# Fitting an antibody to a protochlorophyllide reductase domain

A surface that mixes exposed hydrocarbon with charged side chains poses a chemical problem: a binder must cover the nonpolar groups without stranding charges away from water. Here that surface belongs to the light-independent protochlorophyllide reductase subunit B-like C-terminal domain-containing protein of Gammaproteobacteria, and the binder is an antibody Fv.

Target: MSDDSALAEANEIDEEVKFAADAAPYIERIPGFVRGVALKAMIAKAKEKGVTLIDGAFMDENNPMK

Starting antibody: VH: QVQLQESGPGLVKPSETLSLTCTVSGGSISSDTSIWGWIRQPPGKGLEWIGSIDSSGTTNYNPSLKSRVTISVDTSKNQFSLKMNSMTAADTAVYYCARNDVTLLDDGGRFSFRPFAYWGQGTLVTVSS VL: QSALTQPPSVSGAPGQRVAISCTGSSANIRNILGVHWYQQLPRTAPKLLIYGNSNRDSGVPDRFSGSQSGTSASLVITGLQPEDEADYFCQSYDDSLDGSVFGTGTKVTVL

Modelled complex:
Amino acid sequence: MSDDSALAEANEIDEEVKFAADAAPYIERIPGFVRGVALKAMIAKAKEKGVTLIDGAFMDENNPMK
Amino acid sequence: QVQLQESGPGLVKPSETLSLTCTVSGGSISSDTSIWGWIRQPPGKGLEWIGSIDSSGTTNYNPSLKSRVTISVDTSKNQFSLKMNSMTAADTAVYYCARNDVTLLDDGGRFSFRPFAYWGQGTLVTVSS
Amino acid sequence: QSALTQPPSVSGAPGQRVAISCTGSSANIRNILGVHWYQQLPRTAPKLLIYGNSNRDSGVPDRFSGSQSGTSASLVITGLQPEDEADYFCQSYDDSLDGSVFGTGTKVTVL
């Protein structure tokens, strides 16, 4: 079960690269005041890799907090 | 090299509004990798986070101060600002602006979060009749 | 809003080891961003030392180290030097408050 509002906001950041439903728990754990910046960084990483859908595995492997 | 400088009045009367500005040089306030913050420190006491704003204008505030604080960005002047209403003697403090960073660690795209990595020199604000 | 608890002061002779604790709750100390540490020399702004529990910021000597376990974090200074005399603050994000919280501060005295 995911919080659709955090996922919906994340999916408004970029026109091409989107977050899958199973990424939502990872998004929700990012503190609100850094979330926008962290998600933009994840999108930039996805674009470098040619990825247009960021799923939970991508979030886990590319955690910007590590 | 990024530098931050606080500016504003050093003296504020009780019940009035504090207005401080942080001027950023050596970097852009519109950086996607930076979050701009305000912190205060009463003389001889600890640090208290006031709030933060990112390049998109998204704000996050200390819940204990939220009802009387507004943080904003002026990209044309490369500045961000703090307004705090209804000042009292308890608000006397040194006010700092600071930058939080998301930093790329290597070519693998790993990032780190460096909270309050750069600080201004601070400006003393005294609330007195 | 709660502060993270630190001892008010610690002291040591030059060359000795001192440790500063930072105690809180799972909502803050165990937050995914980790615990961070700042040094504040007299009459200066704080300076970031350690971020994400154990990462030293650029230019910080390796005699400073950080760790986190349970609901506590620790800053350790080995080979204590006179210039280490300062106030030290821990800081974390608090999930339940959705905001940053600082520790109460510790004065390190070099004897």

Nothing here is measured at the bench; every structure and outcome is a computed prediction. Numbering is sequential along each chain, not by an antibody convention. Each design is made from, and compared with, the best so far, called the reference.

## The heavy-chain CDR3 loop and its surroundings

Design 1 changes heavy-chain asparagine 100 to leucine, heavy-chain phenylalanine 111 to isoleucine and light-chain aspartate 98 to serine. The phenylalanine rests on target Pro64, while the asparagine and aspartate graze target Phe33 and Gly32, respectively. Predicted binding is essentially unchanged. The isoleucine reaches target Met42 as well as Pro64, with no evident net benefit.

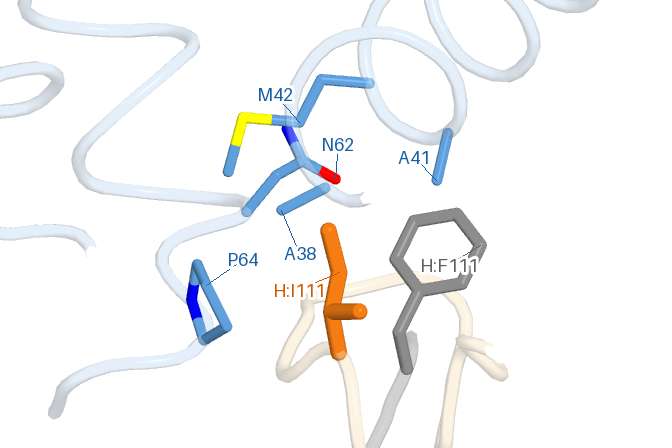
Heavy-chain phenylalanine 111 to isoleucine near target Met42 and Pro64, with the old side chain gray, the new one orange and target residues blue. Only one of the repeated predictions is pictured each time, with dashes for its possible hydrogen bonds; the text counts only contacts that most of the models share.

Design 2 mutates heavy-chain aspartate 32 to asparagine and serine 52 to glycine. The aspartate forms a salt bridge with target Lys40, and the serine brushes target Phe33. The pair is predicted to be neutral. Asparagine still lies against Lys40, suggesting that the salt bridge is dispensable.

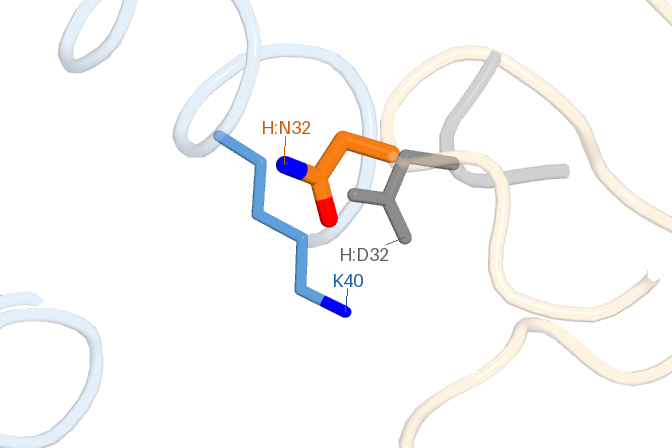
Heavy-chain aspartate 32 to asparagine beside target Lys40.

Design 3 takes heavy-chain asparagine 100 to tyrosine, heavy-chain glycine 109 to serine and light-chain isoleucine 32 to proline. The first two lightly touch target Phe33 and Lys45, respectively; the isoleucine covers target Pro31. The calculation shows no clear preference. Tyrosine meets target Phe33 and Val34, while proline trades Pro31 for target Met65, so gains and losses may cancel.

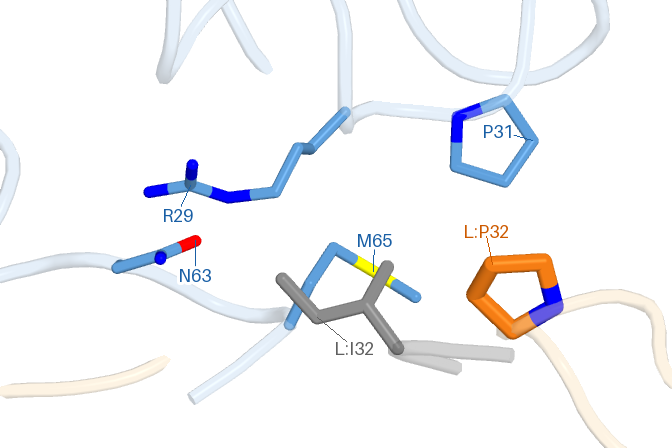
Light-chain isoleucine 32 to proline near target Pro31 and Met65.

Design 4 combines heavy-chain glycine 108 to threonine, heavy-chain serine 112 to threonine and light-chain arginine 30 to glutamate. The glycine skims target Asn62, the serine skims target Pro64, and the arginine has no lasting partner. Predicted binding stays about level. None of the replacements makes firm contact, probably explaining their small effect.

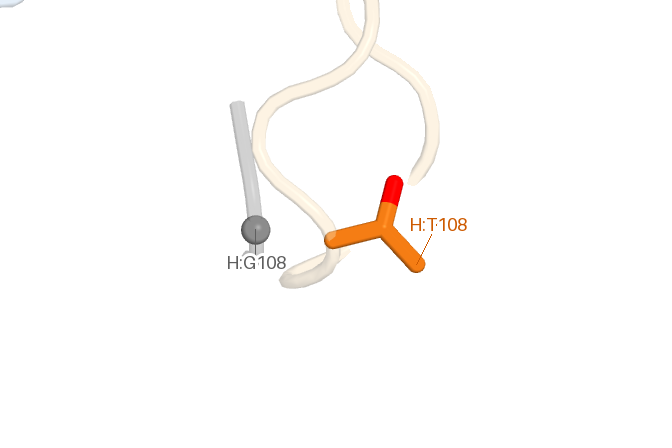
Heavy-chain glycine 108 to threonine, with the old binder overlaid on the new pose and no target residue close enough to draw.

## The patch around target Phe33 and Val34

Design 5 changes heavy-chain phenylalanine 113 to serine, light-chain isoleucine 32 to arginine and light-chain leucine 33 to lysine. Together the original residues cover target Pro31, Phe33 and Val34. The combination is predicted to diminish binding. No reliable pose emerges, but polar groups plausibly suit this nonpolar patch poorly.

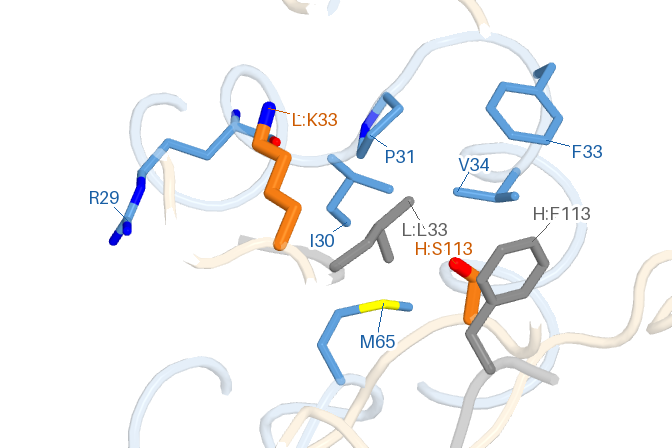
Light-chain leucine 33 to lysine and heavy-chain phenylalanine 113 to serine, overlaid on the reference pose near target Pro31, Phe33 and Val34.

Design 6 pairs heavy-chain serine 52 to tyrosine, at the edge of target Phe33, with light-chain leucine 33 to isoleucine, over target Pro31 and Val34. The effect is predicted to be neutral. Isoleucine preserves nonpolar character, although the pose is too uncertain to show whether contacts survive.

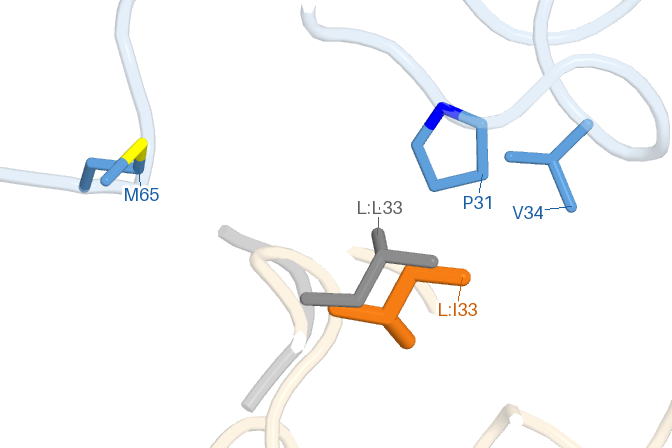
Light-chain leucine 33 to isoleucine near target Pro31, Val34 and Met65.

Design 7 mutates heavy-chain asparagine 100 to valine, phenylalanine 111 to valine and phenylalanine 113 to lysine. In the reference, these respectively graze target Phe33, contact target Pro64, and cover target Phe33 and Val34. Predicted binding is reduced. The pose is unresolved; burying lysine's charge is one likely cost.

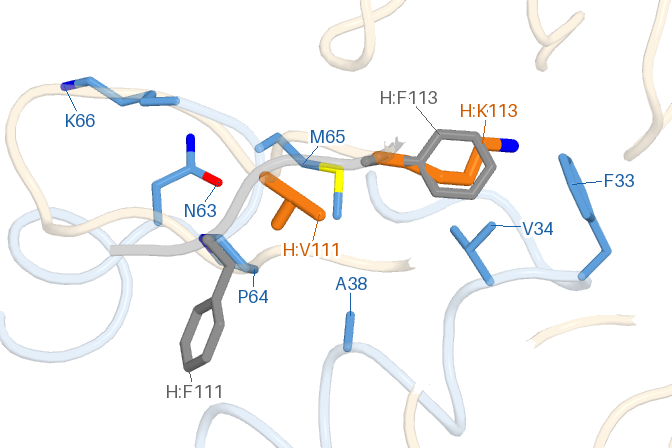
Heavy-chain phenylalanine 111 to valine and phenylalanine 113 to lysine, overlaid on the reference pose near target Phe33, Val34 and Pro64.

Design 8 changes heavy-chain serine 112 to leucine, at the fringe of target Pro64, and heavy-chain phenylalanine 113 to arginine, against target Phe33 and Val34. It is disfavored by the calculation and has no dependable pose. As with lysine, a charge may be unwelcome where the ring sat.

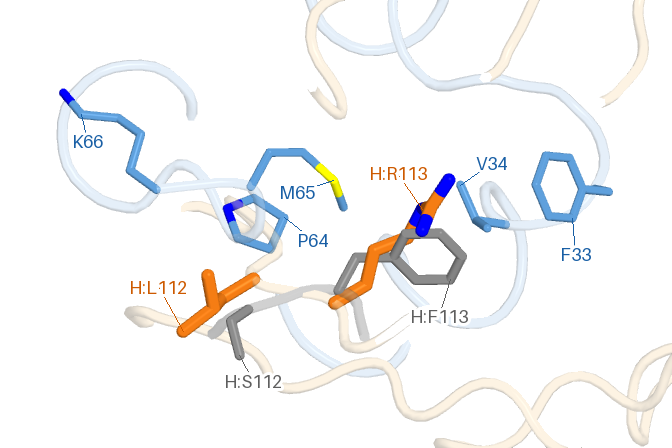
Heavy-chain phenylalanine 113 to arginine and serine 112 to leucine, overlaid on the reference pose near target Phe33, Val34 and Pro64.

## The helical face and its flanks

Design 9, still built on the starting antibody, takes heavy-chain leucine 104 to glutamate and phenylalanine 111 to leucine. The old leucine has no consistent contact, and the phenylalanine meets target Pro64. The pair is predicted to boost binding and is carried forward. Heavy-chain Glu104 forms a salt bridge with target Lys45, though near the like charge of target Glu48. Heavy-chain Leu111 fits against target Ala41, Lys45 and Pro64, and the heavy-chain Gly109 backbone hydrogen-bonds to Lys45. Surrounding this lysine may explain the gain, but neither mutation is tested alone.

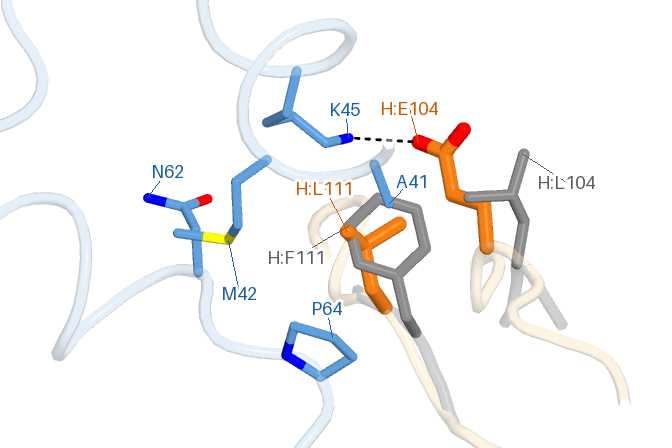
Heavy-chain phenylalanine 111 to leucine and leucine 104 to glutamate near target Ala41, Lys45 and Pro64.

Design 10 changes heavy-chain aspartate 32 to arginine and serine 56 to leucine. Both originals engage target Lys40, by salt bridge and hydrogen bond respectively. The mutations are predicted to be deleterious. Their contacts cannot be assigned, but arginine could repel the lysine, and leucine's side chain cannot hydrogen-bond.

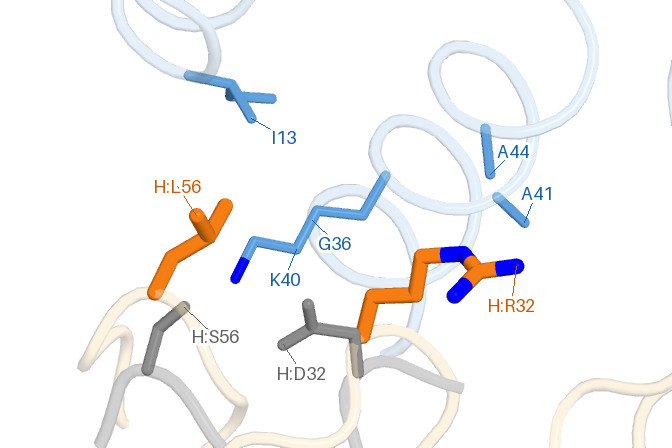
Heavy-chain aspartate 32 to arginine and serine 56 to leucine near target Gly36, Lys40 and Ala41.

Design 11 mutates heavy-chain aspartate 54 to tryptophan, valine 102 to glutamate and leucine 111 to isoleucine. The valine rests on target Val37, which the aspartate brushes; the leucine contacts target Ala41, Lys45 and Pro64. Predicted binding is reduced, with no trustworthy pose. Added bulk or charge near Val37 may be responsible, since design 1 tolerates the isoleucine.

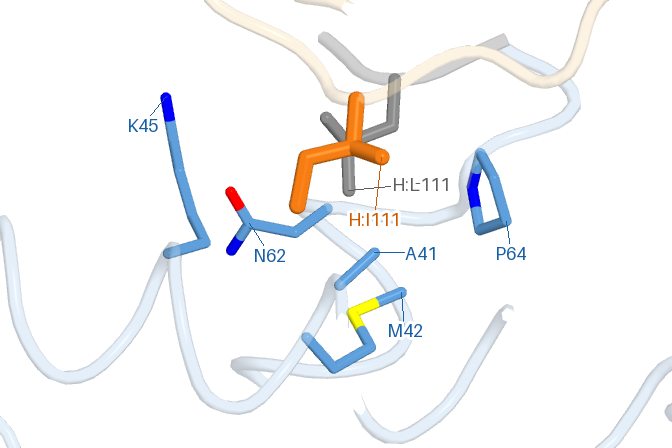
Heavy-chain leucine 111 to isoleucine near target Ala41, Lys45 and Pro64.

Design 12 combines heavy-chain aspartate 32 to methionine with light-chain isoleucine 32 to arginine and leucine 33 to tyrosine. The aspartate pairs with target Lys40, while the light-chain residues together cover target Pro31, Val34 and Met65. The calculation disfavors this design and leaves its placement uncertain. Repulsion from nearby target Arg29 or crowding by tyrosine could contribute.

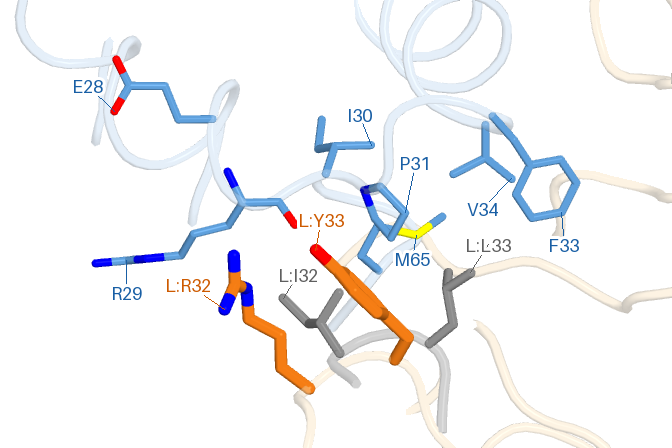
Light-chain leucine 33 to tyrosine and isoleucine 32 to arginine, overlaid on the reference pose near target Arg29, Pro31 and Met65.

Design 13 takes heavy-chain serine 52 to isoleucine, aspartate 54 to isoleucine and leucine 111 to tyrosine. The serine now contacts target Phe33, the aspartate skims target Val37, and the leucine lies among target Ala41, Lys45 and Pro64. These changes are predicted to diminish binding. Without a reliable structure, crowding is only a guess.

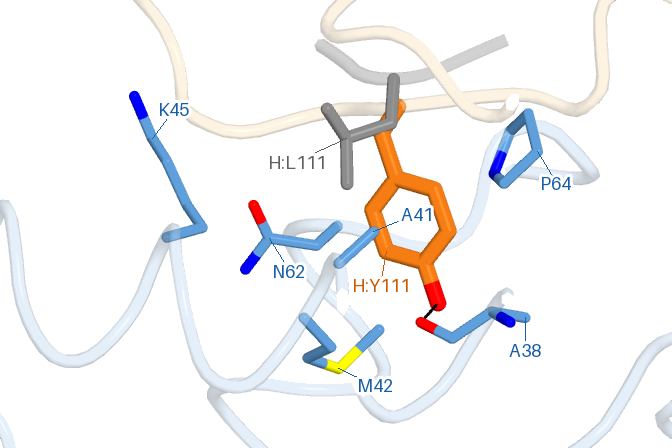
Heavy-chain leucine 111 to tyrosine near target Ala41, Met42, Lys45 and Pro64.

Design 14 changes heavy-chain serine 56 to alanine and phenylalanine 113 to histidine. The serine hydrogen-bonds to target Lys40, and the phenylalanine touches target Val34. The pair is predicted to be deleterious. The geometry is uncertain; either the missing hydroxyl or the more polar ring could matter.

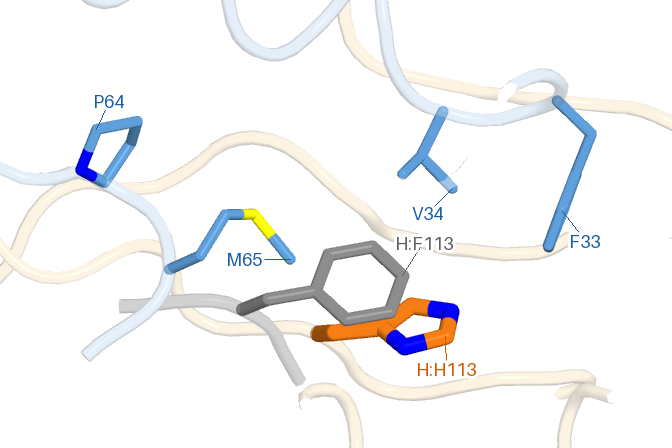
Heavy-chain phenylalanine 113 to histidine near target Phe33, Val34 and Met65.

Design 15 mutates heavy-chain threonine 33 to asparagine, glutamate 104 to leucine and phenylalanine 113 to leucine. The originals respectively graze target Val37, pair with target Lys45 and contact target Val34. Predicted binding is about unchanged, so the reference stands. Heavy-chain Leu113 covers target Phe33 and Val34, suggesting that this position need not be aromatic. The salt bridge and backbone hydrogen bond to Lys45 disappear, perhaps offset by a new hydrogen bond from heavy-chain Ser55 to target Lys40.

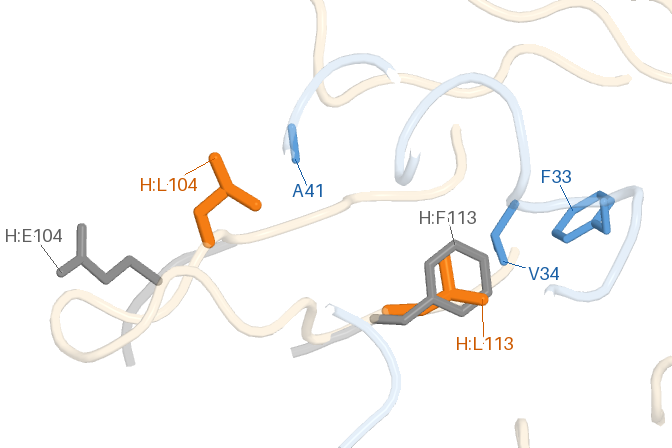
Heavy-chain phenylalanine 113 to leucine and glutamate 104 to leucine near target Phe33, Val34 and Ala41, with the old binder overlaid on the new pose.

## The CDR1 loops

Design 16 changes heavy-chain isoleucine 35 to methionine and light-chain serine 100 to arginine. The isoleucine spans target Phe33, Val34 and Val37; the serine just reaches Phe33. The result is predicted to be neutral. Methionine keeps the same partners, apparently an even exchange, and added contact with Phe33 from light-chain Arg100 and Leu33 brings no clear advantage.

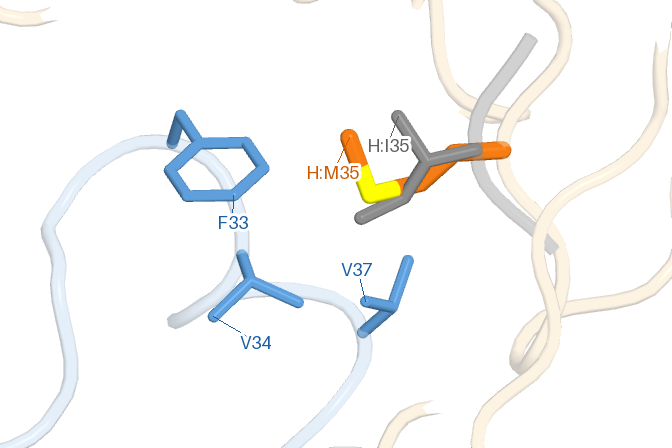
Heavy-chain isoleucine 35 to methionine near target Phe33, Val34 and Val37.

Design 17 combines heavy-chain aspartate 32 to glutamate, heavy-chain serine 34 to aspartate and light-chain leucine 33 to methionine. The old aspartate pairs with target Lys40, the serine brushes target Val37, and the leucine covers target Pro31, Val34 and Met65. Predicted binding is improved, making this the reference. Glutamate touches Lys40 without a salt bridge, the new aspartate only grazes Val37, and methionine retains Val34 and Met65. Heavy-chain Thr33 and Thr58 gain contact with target Lys40 and Phe33, respectively, while heavy-chain Phe113 loses Val34 and light-chain Tyr93 loses Phe33. These exchanges do not clearly explain the gain.

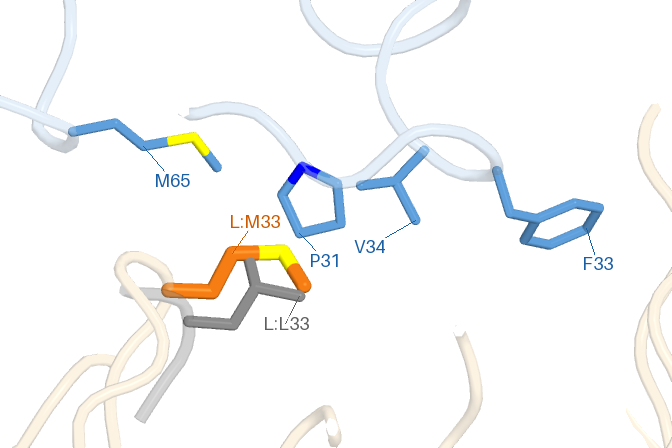
Light-chain leucine 33 to methionine near target Pro31, Val34 and Met65.

Design 18 takes heavy-chain aspartate 34 to serine, heavy-chain isoleucine 35 to phenylalanine and light-chain isoleucine 32 to glutamate. The aspartate skims target Val37; the heavy-chain isoleucine covers target Phe33, Val34 and Val37, and the light-chain one target Arg29, Pro31 and Met65. The combination is predicted to boost binding greatly and becomes the reference. Serine and phenylalanine keep their predecessors' partners. Glutamate forms a salt bridge with Arg29, lies against target Met65 and Lys66, and shares a backbone hydrogen bond with Lys66. Heavy-chain Arg110 gains hydrogen bonds to the target backbone at Glu61, Asn63 and Met65. Charge pairing, a better-held target tail and fuller packing may all contribute.

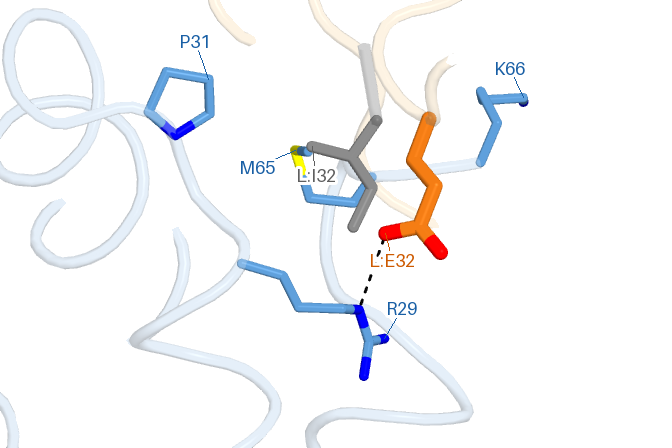
Light-chain isoleucine 32 to glutamate near target Arg29, Pro31, Met65 and Lys66.

## The whole interface

Design 18 is the best overall, with a confidently modelled interface and predicted binding far better than at the start. Its retained mutations give heavy-chain Glu32, Phe35, Glu104 and Leu111, and light-chain Glu32 and Met33.

Final antibody: VH: QVQLQESGPGLVKPSETLSLTCTVSGGSISSETSFWGWIRQPPGKGLEWIGSIDSSGTTNYNPSLKSRVTISVDTSKNQFSLKMNSMTAADTAVYYCARNDVTELDDGGRLSFRPFAYWGQGTLVTVSS VL: QSALTQPPSVSGAPGQRVAISCTGSSANIRNEMGVHWYQQLPRTAPKLLIYGNSNRDSGVPDRFSGSQSGTSASLVITGLQPEDEADYFCQSYDDSLDGSVFGTGTKVTVL

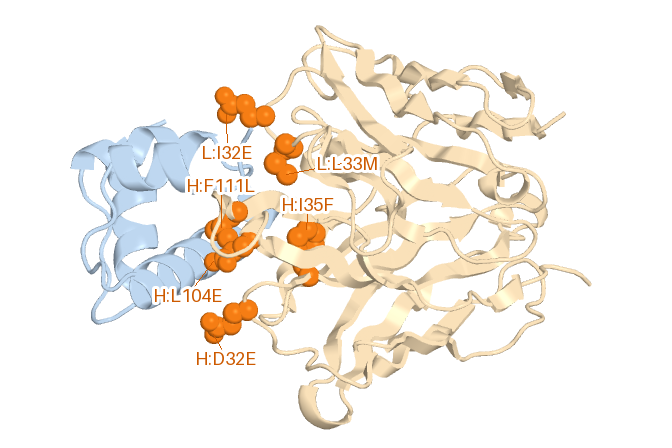
The final complex, with the target pale blue, the binder pale orange and side chains that differ from the start as orange spheres.

The predictions favor a nonpolar center. Heavy-chain Phe35 covers target Phe33, Val34 and Val37, light-chain Met33 covers target Pro31, Val34 and Met65, and heavy-chain Leu111 sits between the target's helix and Pro64. Heavy-chain position 113 appears to need a hydrophobic residue such as phenylalanine or leucine.

At the rim, they favor acidic side chains near basic ones: light-chain Glu32 by target Arg29, heavy-chain Glu32 by target Lys40 and heavy-chain Glu104 by target Lys45, although salt bridges to these lysines seem optional. Heavy-chain Arg110 supplies hydrogen bonds to the target's tail.

Because the mutations come in groups, the warnings are inferences. The predictions argue against polar or charged residues at heavy-chain 113, charge at heavy-chain 102, loss of the heavy-chain Ser56 hydroxyl, and positive charge at heavy-chain 32 or light-chain 32 and 33.